Side-chain edits in an antibody Fv modelled against an ankyrin repeat protein

The target was an ankyrin repeat protein, or possibly one domain of it. Its site combined helices, loops and a little strand, with hydrophobic patches lying among charged residues.

Target sequence: MEKSEKERVKELLIATKYGVSASEIPIIIQVSQERGLTIIKQLIADGEDVHALGAGENPEELVLYSIGSIDDSITQYE

Starting Fv: VH: QVQLVQSGAEVKKPGASVKVSCKGSGYTGTIYVIHWVRQAPGQRLEWIGEIFEHFGIKKYNQKFKGRVTLTVDISASTAYMELSSLRSEDTAVYYCARQSLSFFDREPIWGQGTLVTVSS VL: DVVMTQSPLSLPVTPGEPASISCRSSQSFPELYILFHFNWYLQKPGQSPQLLIYGASNRASGVPDRFSGSGSGTDFTLKISRVEAEDVGVYYCMQDFEDPTTFGQGTKVEIK

Co-folded model of the target and the binder:
Amino acid sequence: MEKSEKERVKELLIATKYGVSASEIPIIIQVSQERGLTIIKQLIADGEDVHALGAGENPEELVLYSIGSIDDSITQYE
Amino acid sequence: QVQLVQSGAEVKKPGASVKVSCKGSGYTGTIYVIHWVRQAPGQRLEWIGEIFEHFGIKKYNQKFKGRVTLTVDISASTAYMELSSLRSEDTAVYYCARQSLSFFDREPIWGQGTLVTVSS
Amino acid sequence: DVVMTQSPLSLPVTPGEPASISCRSSQSFPELYILFHFNWYLQKPGQSPQLLIYGASNRASGVPDRFSGSGSGTDFTLKISRVEAEDVGVYYCMQDFEDPTTFGQGTKVEIK
């Protein structure tokens, strides 16, 4: 049974340590950048805990996507 | 070739604090993680913590029980590690390493190491 | 903490001979996590550590193809097909999929 592109993107976002950019998705799991971004929007709409680190309003700026926190326990020491 | 430059060796007494600096020569990147790792004589590498340069987000090894503080001065491209309540077992070489968050550039750039000696 | 256990701890090698270093993790790596969270480092005498292998099997930039890595689950292996004098140093496996990041004990490779 093949995993769907949506499942593969979700697994990637969970597995990454610091997130991945949309441009990195095709290199790591061979899902196009366009499809990766569409899937990320779908995961957000599904209520997945998607985090975006970086970038303002410009989609060309570096944005790193992940599911789950970039370890919130770190910020407790501040 | 980019190289991180760390502050010089330090000799401290038990109970004191030490602050090690790590300057990024030629660094102008936007998003980096700065790792701190130490190595006591003849011992394995030991991770101290990491800091996301732009965001001030920090992650600490709980083994240090709140004795370590990581900071970044972005305008000076300099990261700092402060270790308080020093003990003799804190004698080690302390390294910083800067790692880009880009998958395409995964290799960390290391500092030269800073020897901290804690002696009574 | 995840314990990383290396074997052997000391590995004297004749130049031109192969070397093999194993690393066992106290916890299993999920399939995709290996890519982000399991690495090999080399620390040559008097130098800072350097990344050798990332994601268990991917050589870092400038690493010769005589180095290769493999593994899954809890068991990982680093191989040097033909040891050269410049390969001496201490090899560490490393994980960062669970806090804190931990290293193996190190394997000291030296020319006998």

All structures and binding outcomes described here were computed predictions, and none was measured. Binder residues carry HC or LC for heavy or light chain, and unprefixed residues belong to the target. Numbering is sequential along each chain. Each mutant was compared with the baseline, the best design up to that point.

LC F36Y added a hydroxyl to a CDR-L1 phenylalanine that lay against L12, A15, T16 and V20. It was predicted to impair binding and was dropped. The tyrosine could not be placed reliably, so I can only suggest that this largely nonpolar patch accommodated a hydroxyl poorly.

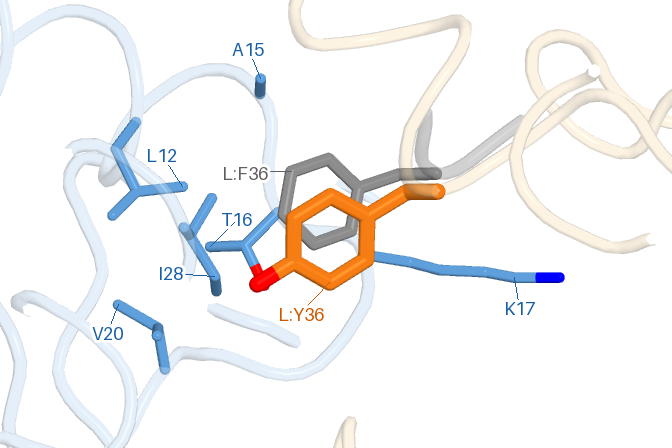
LC F36Y is shown with the old side chain in gray, the new one in orange, and target residues including L12, A15, T16 and V20 in blue. Here and below, any dashes link polar atoms that lie close in one sampled model; some don't hold up in repeat predictions, and the text doesn't count them.

HC L101M changed a CDR-H3 leucine that touched Y18 and L64. The edit was predicted to be harmless, but offered no gain and was not kept. Methionine reached the same residues, presumably because it is similar in volume and hydrophobicity.

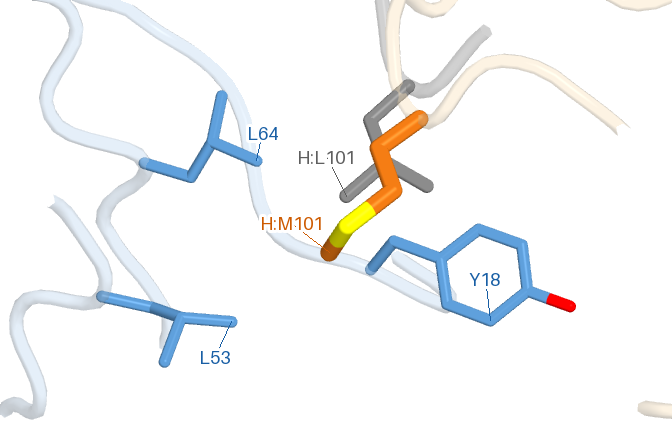
HC L101M is shown with target Y18, L53 and L64.

LC L32P replaced a CDR-L1 leucine resting on the helical residues E11, L12 and A15. The modelled interaction got weaker, and leucine stayed. The proline's position was uncertain, though it may have both reduced the hydrophobic contact and constrained the loop.

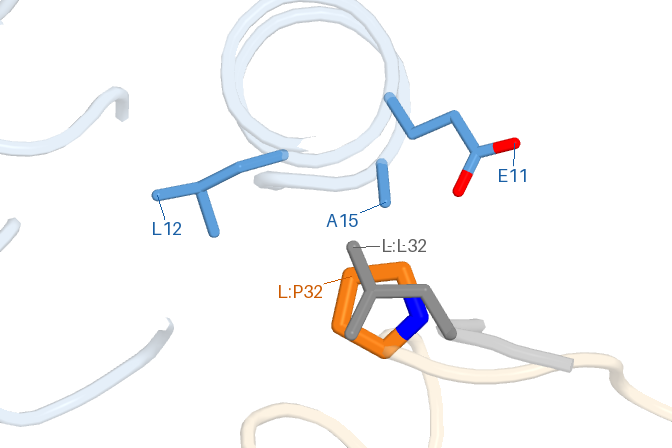
LC L32P is shown with target E11, L12 and A15.

HC I31Q put an amide in place of a CDR-H1 isoleucine that contacted L62. It was predicted to improve binding and became the baseline. Glutamine still lay against L62, while HC Q62 picked up Y77 and HC E50 lost its packing against Y18. A polar tip may have suited this spot, but the contacts did not clearly explain the gain.

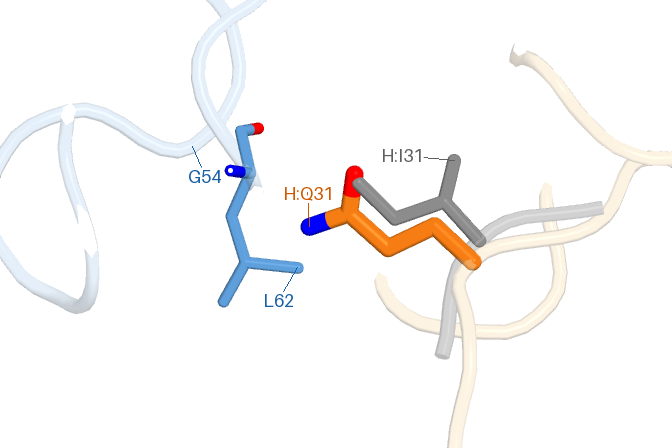
HC I31Q is shown with target G54 and L62.

HC F55Y added a hydroxyl to the CDR-H2 ring covering L53 and G54. The modelled interaction got stronger, and the edit was carried forward. Tyrosine retained the L53 contact. Elsewhere, HC E50 settled back against Y18, HC F104 gained a backbone hydrogen bond to E24, and HC Q62 left Y77. The benefit may therefore have come partly from a small adjustment across the interface.

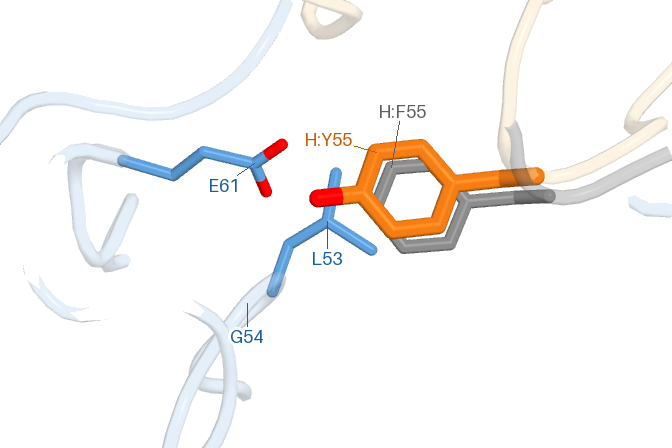
HC F55Y is shown with target L53, G54 and E61.

HC K58T shortened a CDR-H2 lysine that only grazed S73. Predicted binding was essentially unchanged, so the baseline stood. Threonine merely brushed D72 and S73, suggesting that neither side chain contributed much.

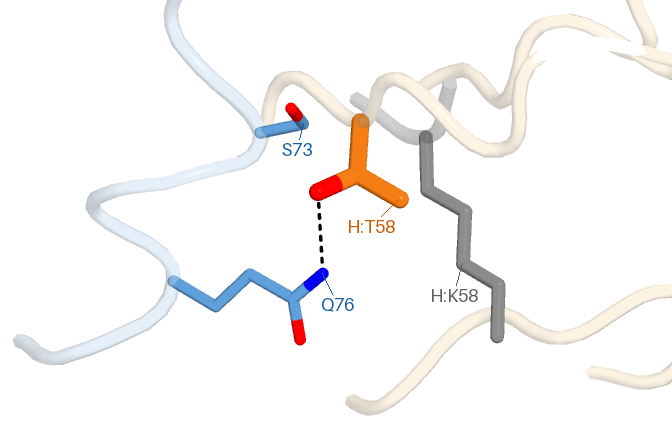
HC K58T is shown with target S73 and Q76.

LC H37Y enlarged a CDR-L1 histidine that hydrogen-bonded to the A15 backbone and leaned on K17. It was predicted to be harmful and was discarded. Tyrosine bonded to the backbones of both A15 and K17, but neighbouring LC F36 traded A15 and T16 for I28, and HC F104 lost its bond to E24. Fitting the larger ring probably cost more than the added hydrogen bond returned.

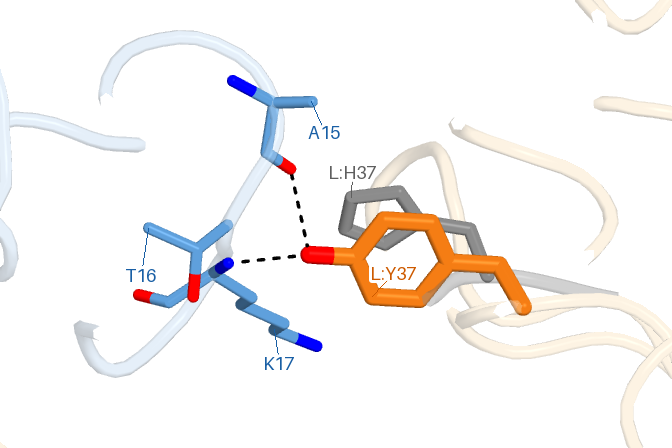
LC H37Y is shown with target A15, T16 and K17.

HC F104L replaced a CDR-H3 phenylalanine that touched S23, E24 and I27 and made a backbone hydrogen bond to E24. The edit was predicted to be helpful and joined the baseline. Leucine kept that bond and the packing against E24 and I27, while HC F52 gained contact with L53. A smaller aliphatic group may have fitted this helical surface more comfortably.

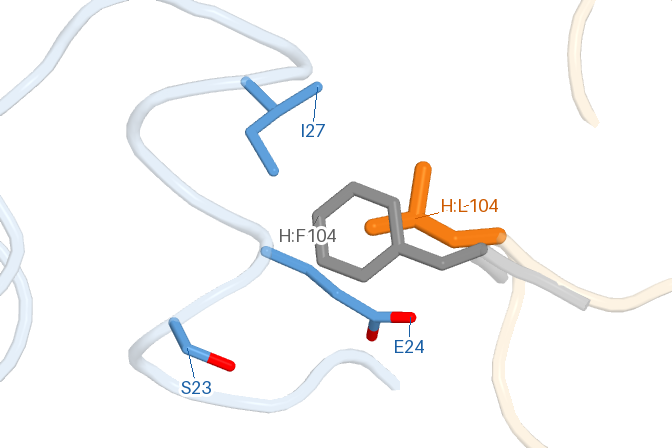
HC F104L is shown with target S23, E24 and I27.

HC S102D changed a CDR-H3 serine that hydrogen-bonded to E24. It was predicted to impair binding, and serine was retained. Aspartate touched L62 but lost the bond and brought its negative charge close to E24, so repulsion had probably replaced an attraction.

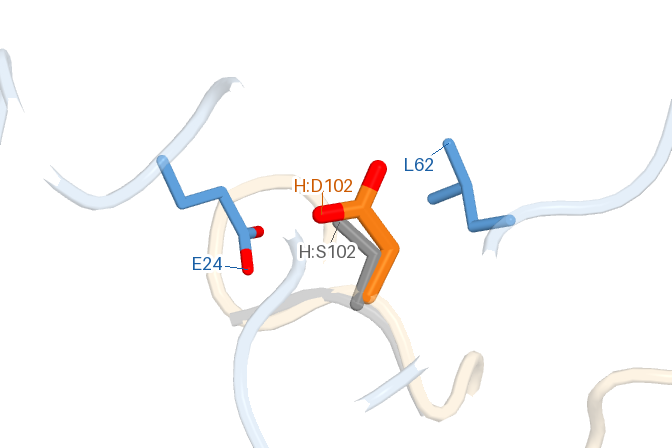
HC S102D is shown with target E24 and L62.

HC I57M altered a CDR-H2 isoleucine lying against I70 and D71. The modelled interaction stayed about as strong, and the edit was left out. Methionine contacted Y77 instead, as did HC F52, while HC E50 hydrogen-bonded to Y77 and HC K58 made a main-chain bond with E78. These gains apparently did no more than offset what was lost.

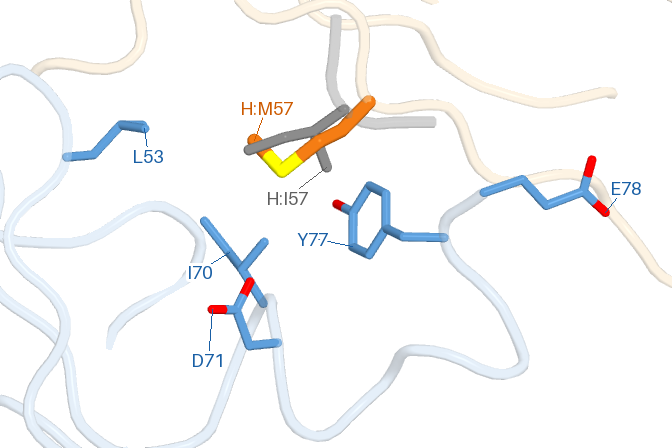
HC I57M is shown with target residues including I70, D71, Y77 and E78.

HC F52H exchanged the CDR-H2 ring that met Y18, L53 and I70 for a smaller, more polar one. It was predicted to be harmless, though it did not displace the baseline. Histidine kept only the Y18 contact, which suggested that this was the ring's most useful partner.

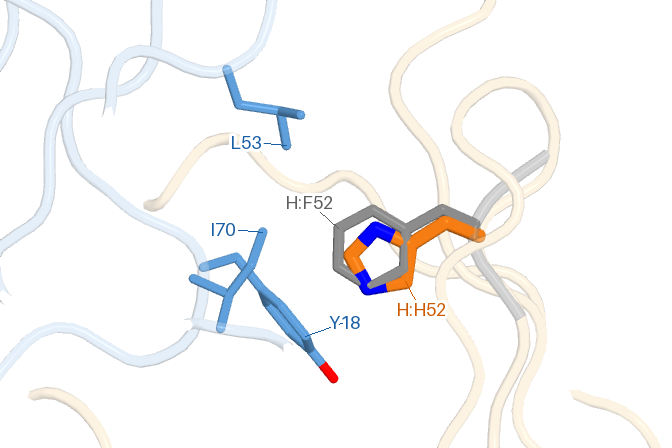
HC F52H is shown with target Y18, L53 and I70.

HC L101W introduced an indole where the CDR-H3 leucine met Y18 and L64. The modelled interaction got much weaker, and the mutant was rejected. Tryptophan lay on L53 and L64 and no longer on Y18. HC E50 lost both its hydrogen bond and its packing with Y18, and HC F52 lost L53, although LC D96 gained a salt bridge to K17. The extra bulk had probably disrupted the cluster around Y18.

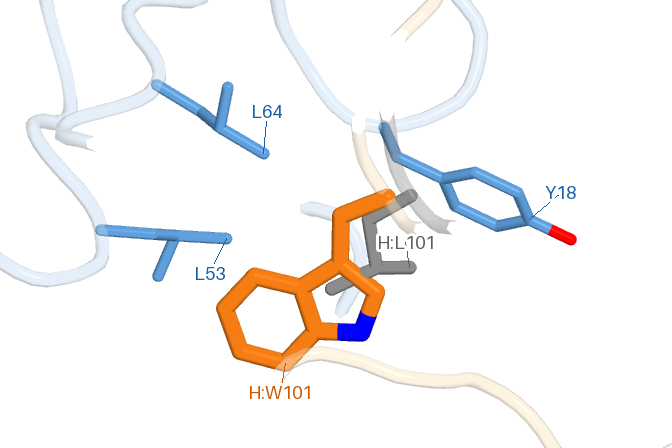
HC L101W is shown with target Y18, L53 and L64.

HC H54Q changed a CDR-H2 histidine with no consistent partner on the target. The edit was predicted to be neutral and was not adopted. Glutamine formed a hydrogen bond to E61, which perhaps only repaid the cost of shedding water and ordering a flexible side chain.

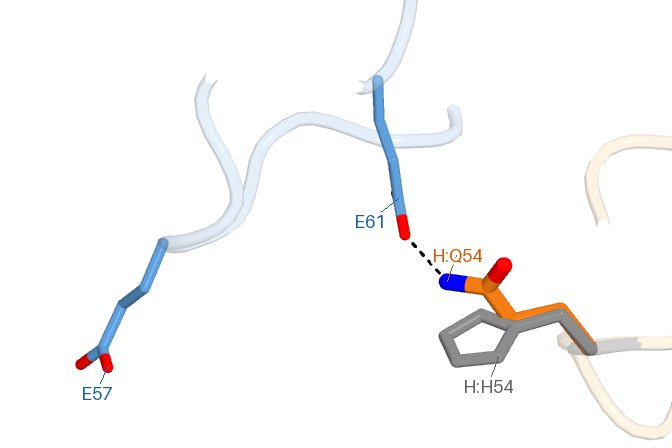
HC H54Q is shown with target E57 and E61.

LC Y33N substituted a small amide for the CDR-L1 tyrosine resting on A15. It was predicted to be harmful, so tyrosine stayed. Asparagine scarcely reached A15. Across the interface, HC Y55 lost a hydrogen bond it made to E61 in the baseline, and HC I57 lost I70. The ring may have helped set the orientation of the whole Fv.

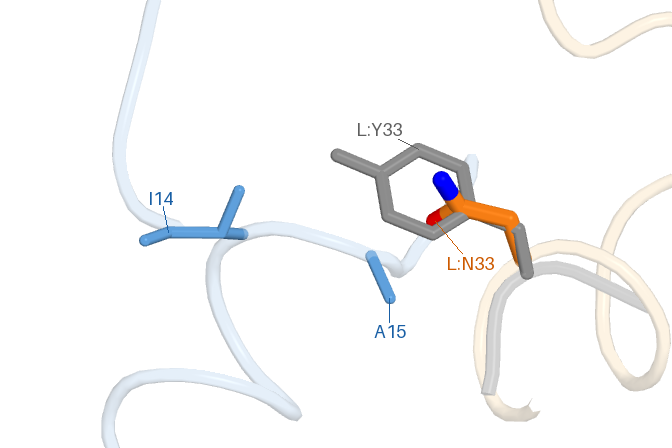
LC Y33N is shown with target I14 and A15.

HC F52S put serine in place of the phenylalanine contacting Y18, L53 and I70. It was predicted to impair binding and was dropped. Serine made no lasting contact, HC I57 came off I70, and LC D96 exchanged its backbone hydrogen bond to K17 for a salt bridge, while HC K59 gained D71. Since histidine had been tolerated, the likely problem was the absence of a ring against Y18.

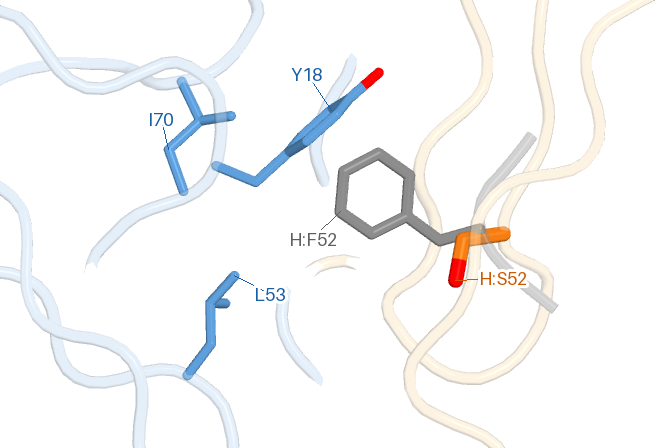
HC F52S is shown with target Y18, L53 and I70.

LC H37V placed a branched hydrophobic residue where histidine bonded to the A15 backbone and touched K17. The modelled interaction got weaker, and the baseline was kept. Valine did not engage the target steadily, and LC D96 again switched from a backbone bond to a salt bridge with K17. Taken with the tyrosine mutant, this suggested that the position needed a hydrogen-bonding group of about histidine's size.

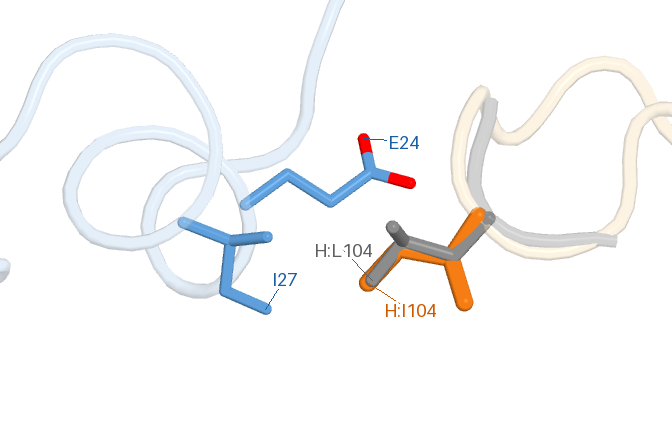
HC L104I is shown with target E24 and I27.



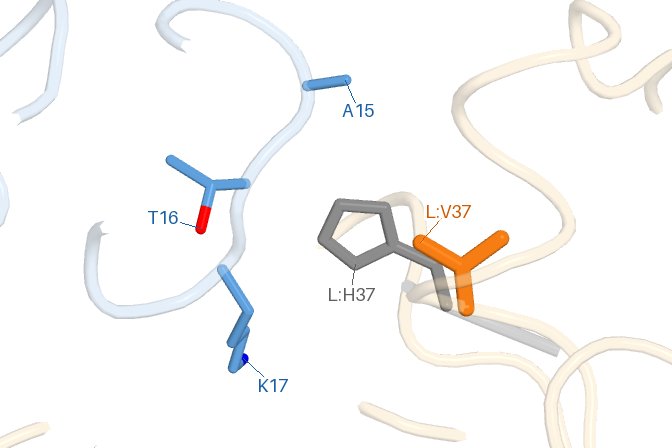
LC H37V is shown with target A15, T16 and K17.

One mutant, HC L104I, was tried between HC F52S and LC H37V. It replaced the CDR-H3 leucine that lay on E24 and I27 and made a backbone hydrogen bond to E24. It was predicted to be harmless but was not kept. Isoleucine preserved all those contacts, so the branching pattern seemed unimportant.

The best design overall was HC I31Q + HC F55Y + HC F104L. It was predicted to bind far better than the starting Fv, with moderate confidence in the modelled interface.

Final Fv: VH: QVQLVQSGAEVKKPGASVKVSCKGSGYTGTQYVIHWVRQAPGQRLEWIGEIFEHYGIKKYNQKFKGRVTLTVDISASTAYMELSSLRSEDTAVYYCARQSLSFLDREPIWGQGTLVTVSS VL: DVVMTQSPLSLPVTPGEPASISCRSSQSFPELYILFHFNWYLQKPGQSPQLLIYGASNRASGVPDRFSGSGSGTDFTLKISRVEAEDVGVYYCMQDFEDPTTFGQGTKVEIK

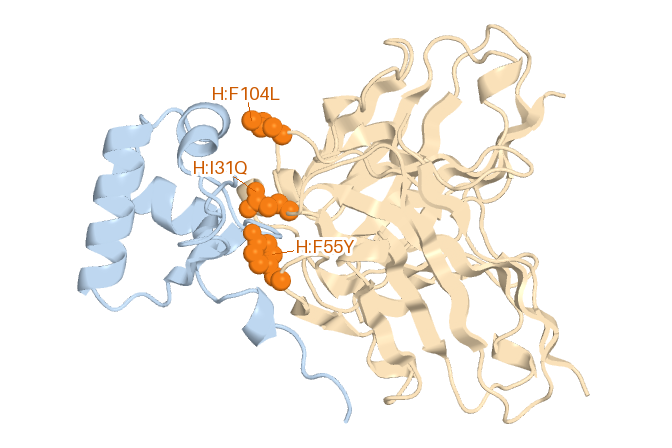
The final complex is shown with the target in pale blue, the binder in pale orange, and the side chains that differ from the start as orange spheres.

The predictions favored a binder that enclosed Y18, with a hydrogen bond from HC E50, a ring at HC 52 and a medium-sized hydrophobic residue at HC 101. At the helix bearing E24 and I27, they favored serine at HC 102 and leucine or isoleucine at HC 104. Near E61 and L62 they preferred side chains that could both pack and hydrogen-bond: in the final model, HC Q31 bonded to the L62 backbone and HC Y55 to E61. Around A15, they favored keeping LC L32, LC Y33, LC F36 and LC H37, whereas the edits at HC 54, HC 57 and HC 58 made little difference. The changes to avoid were an acid facing E24, great bulk at HC 101, loss of the ring at HC 52, and disturbance of the close fit of CDR-L1.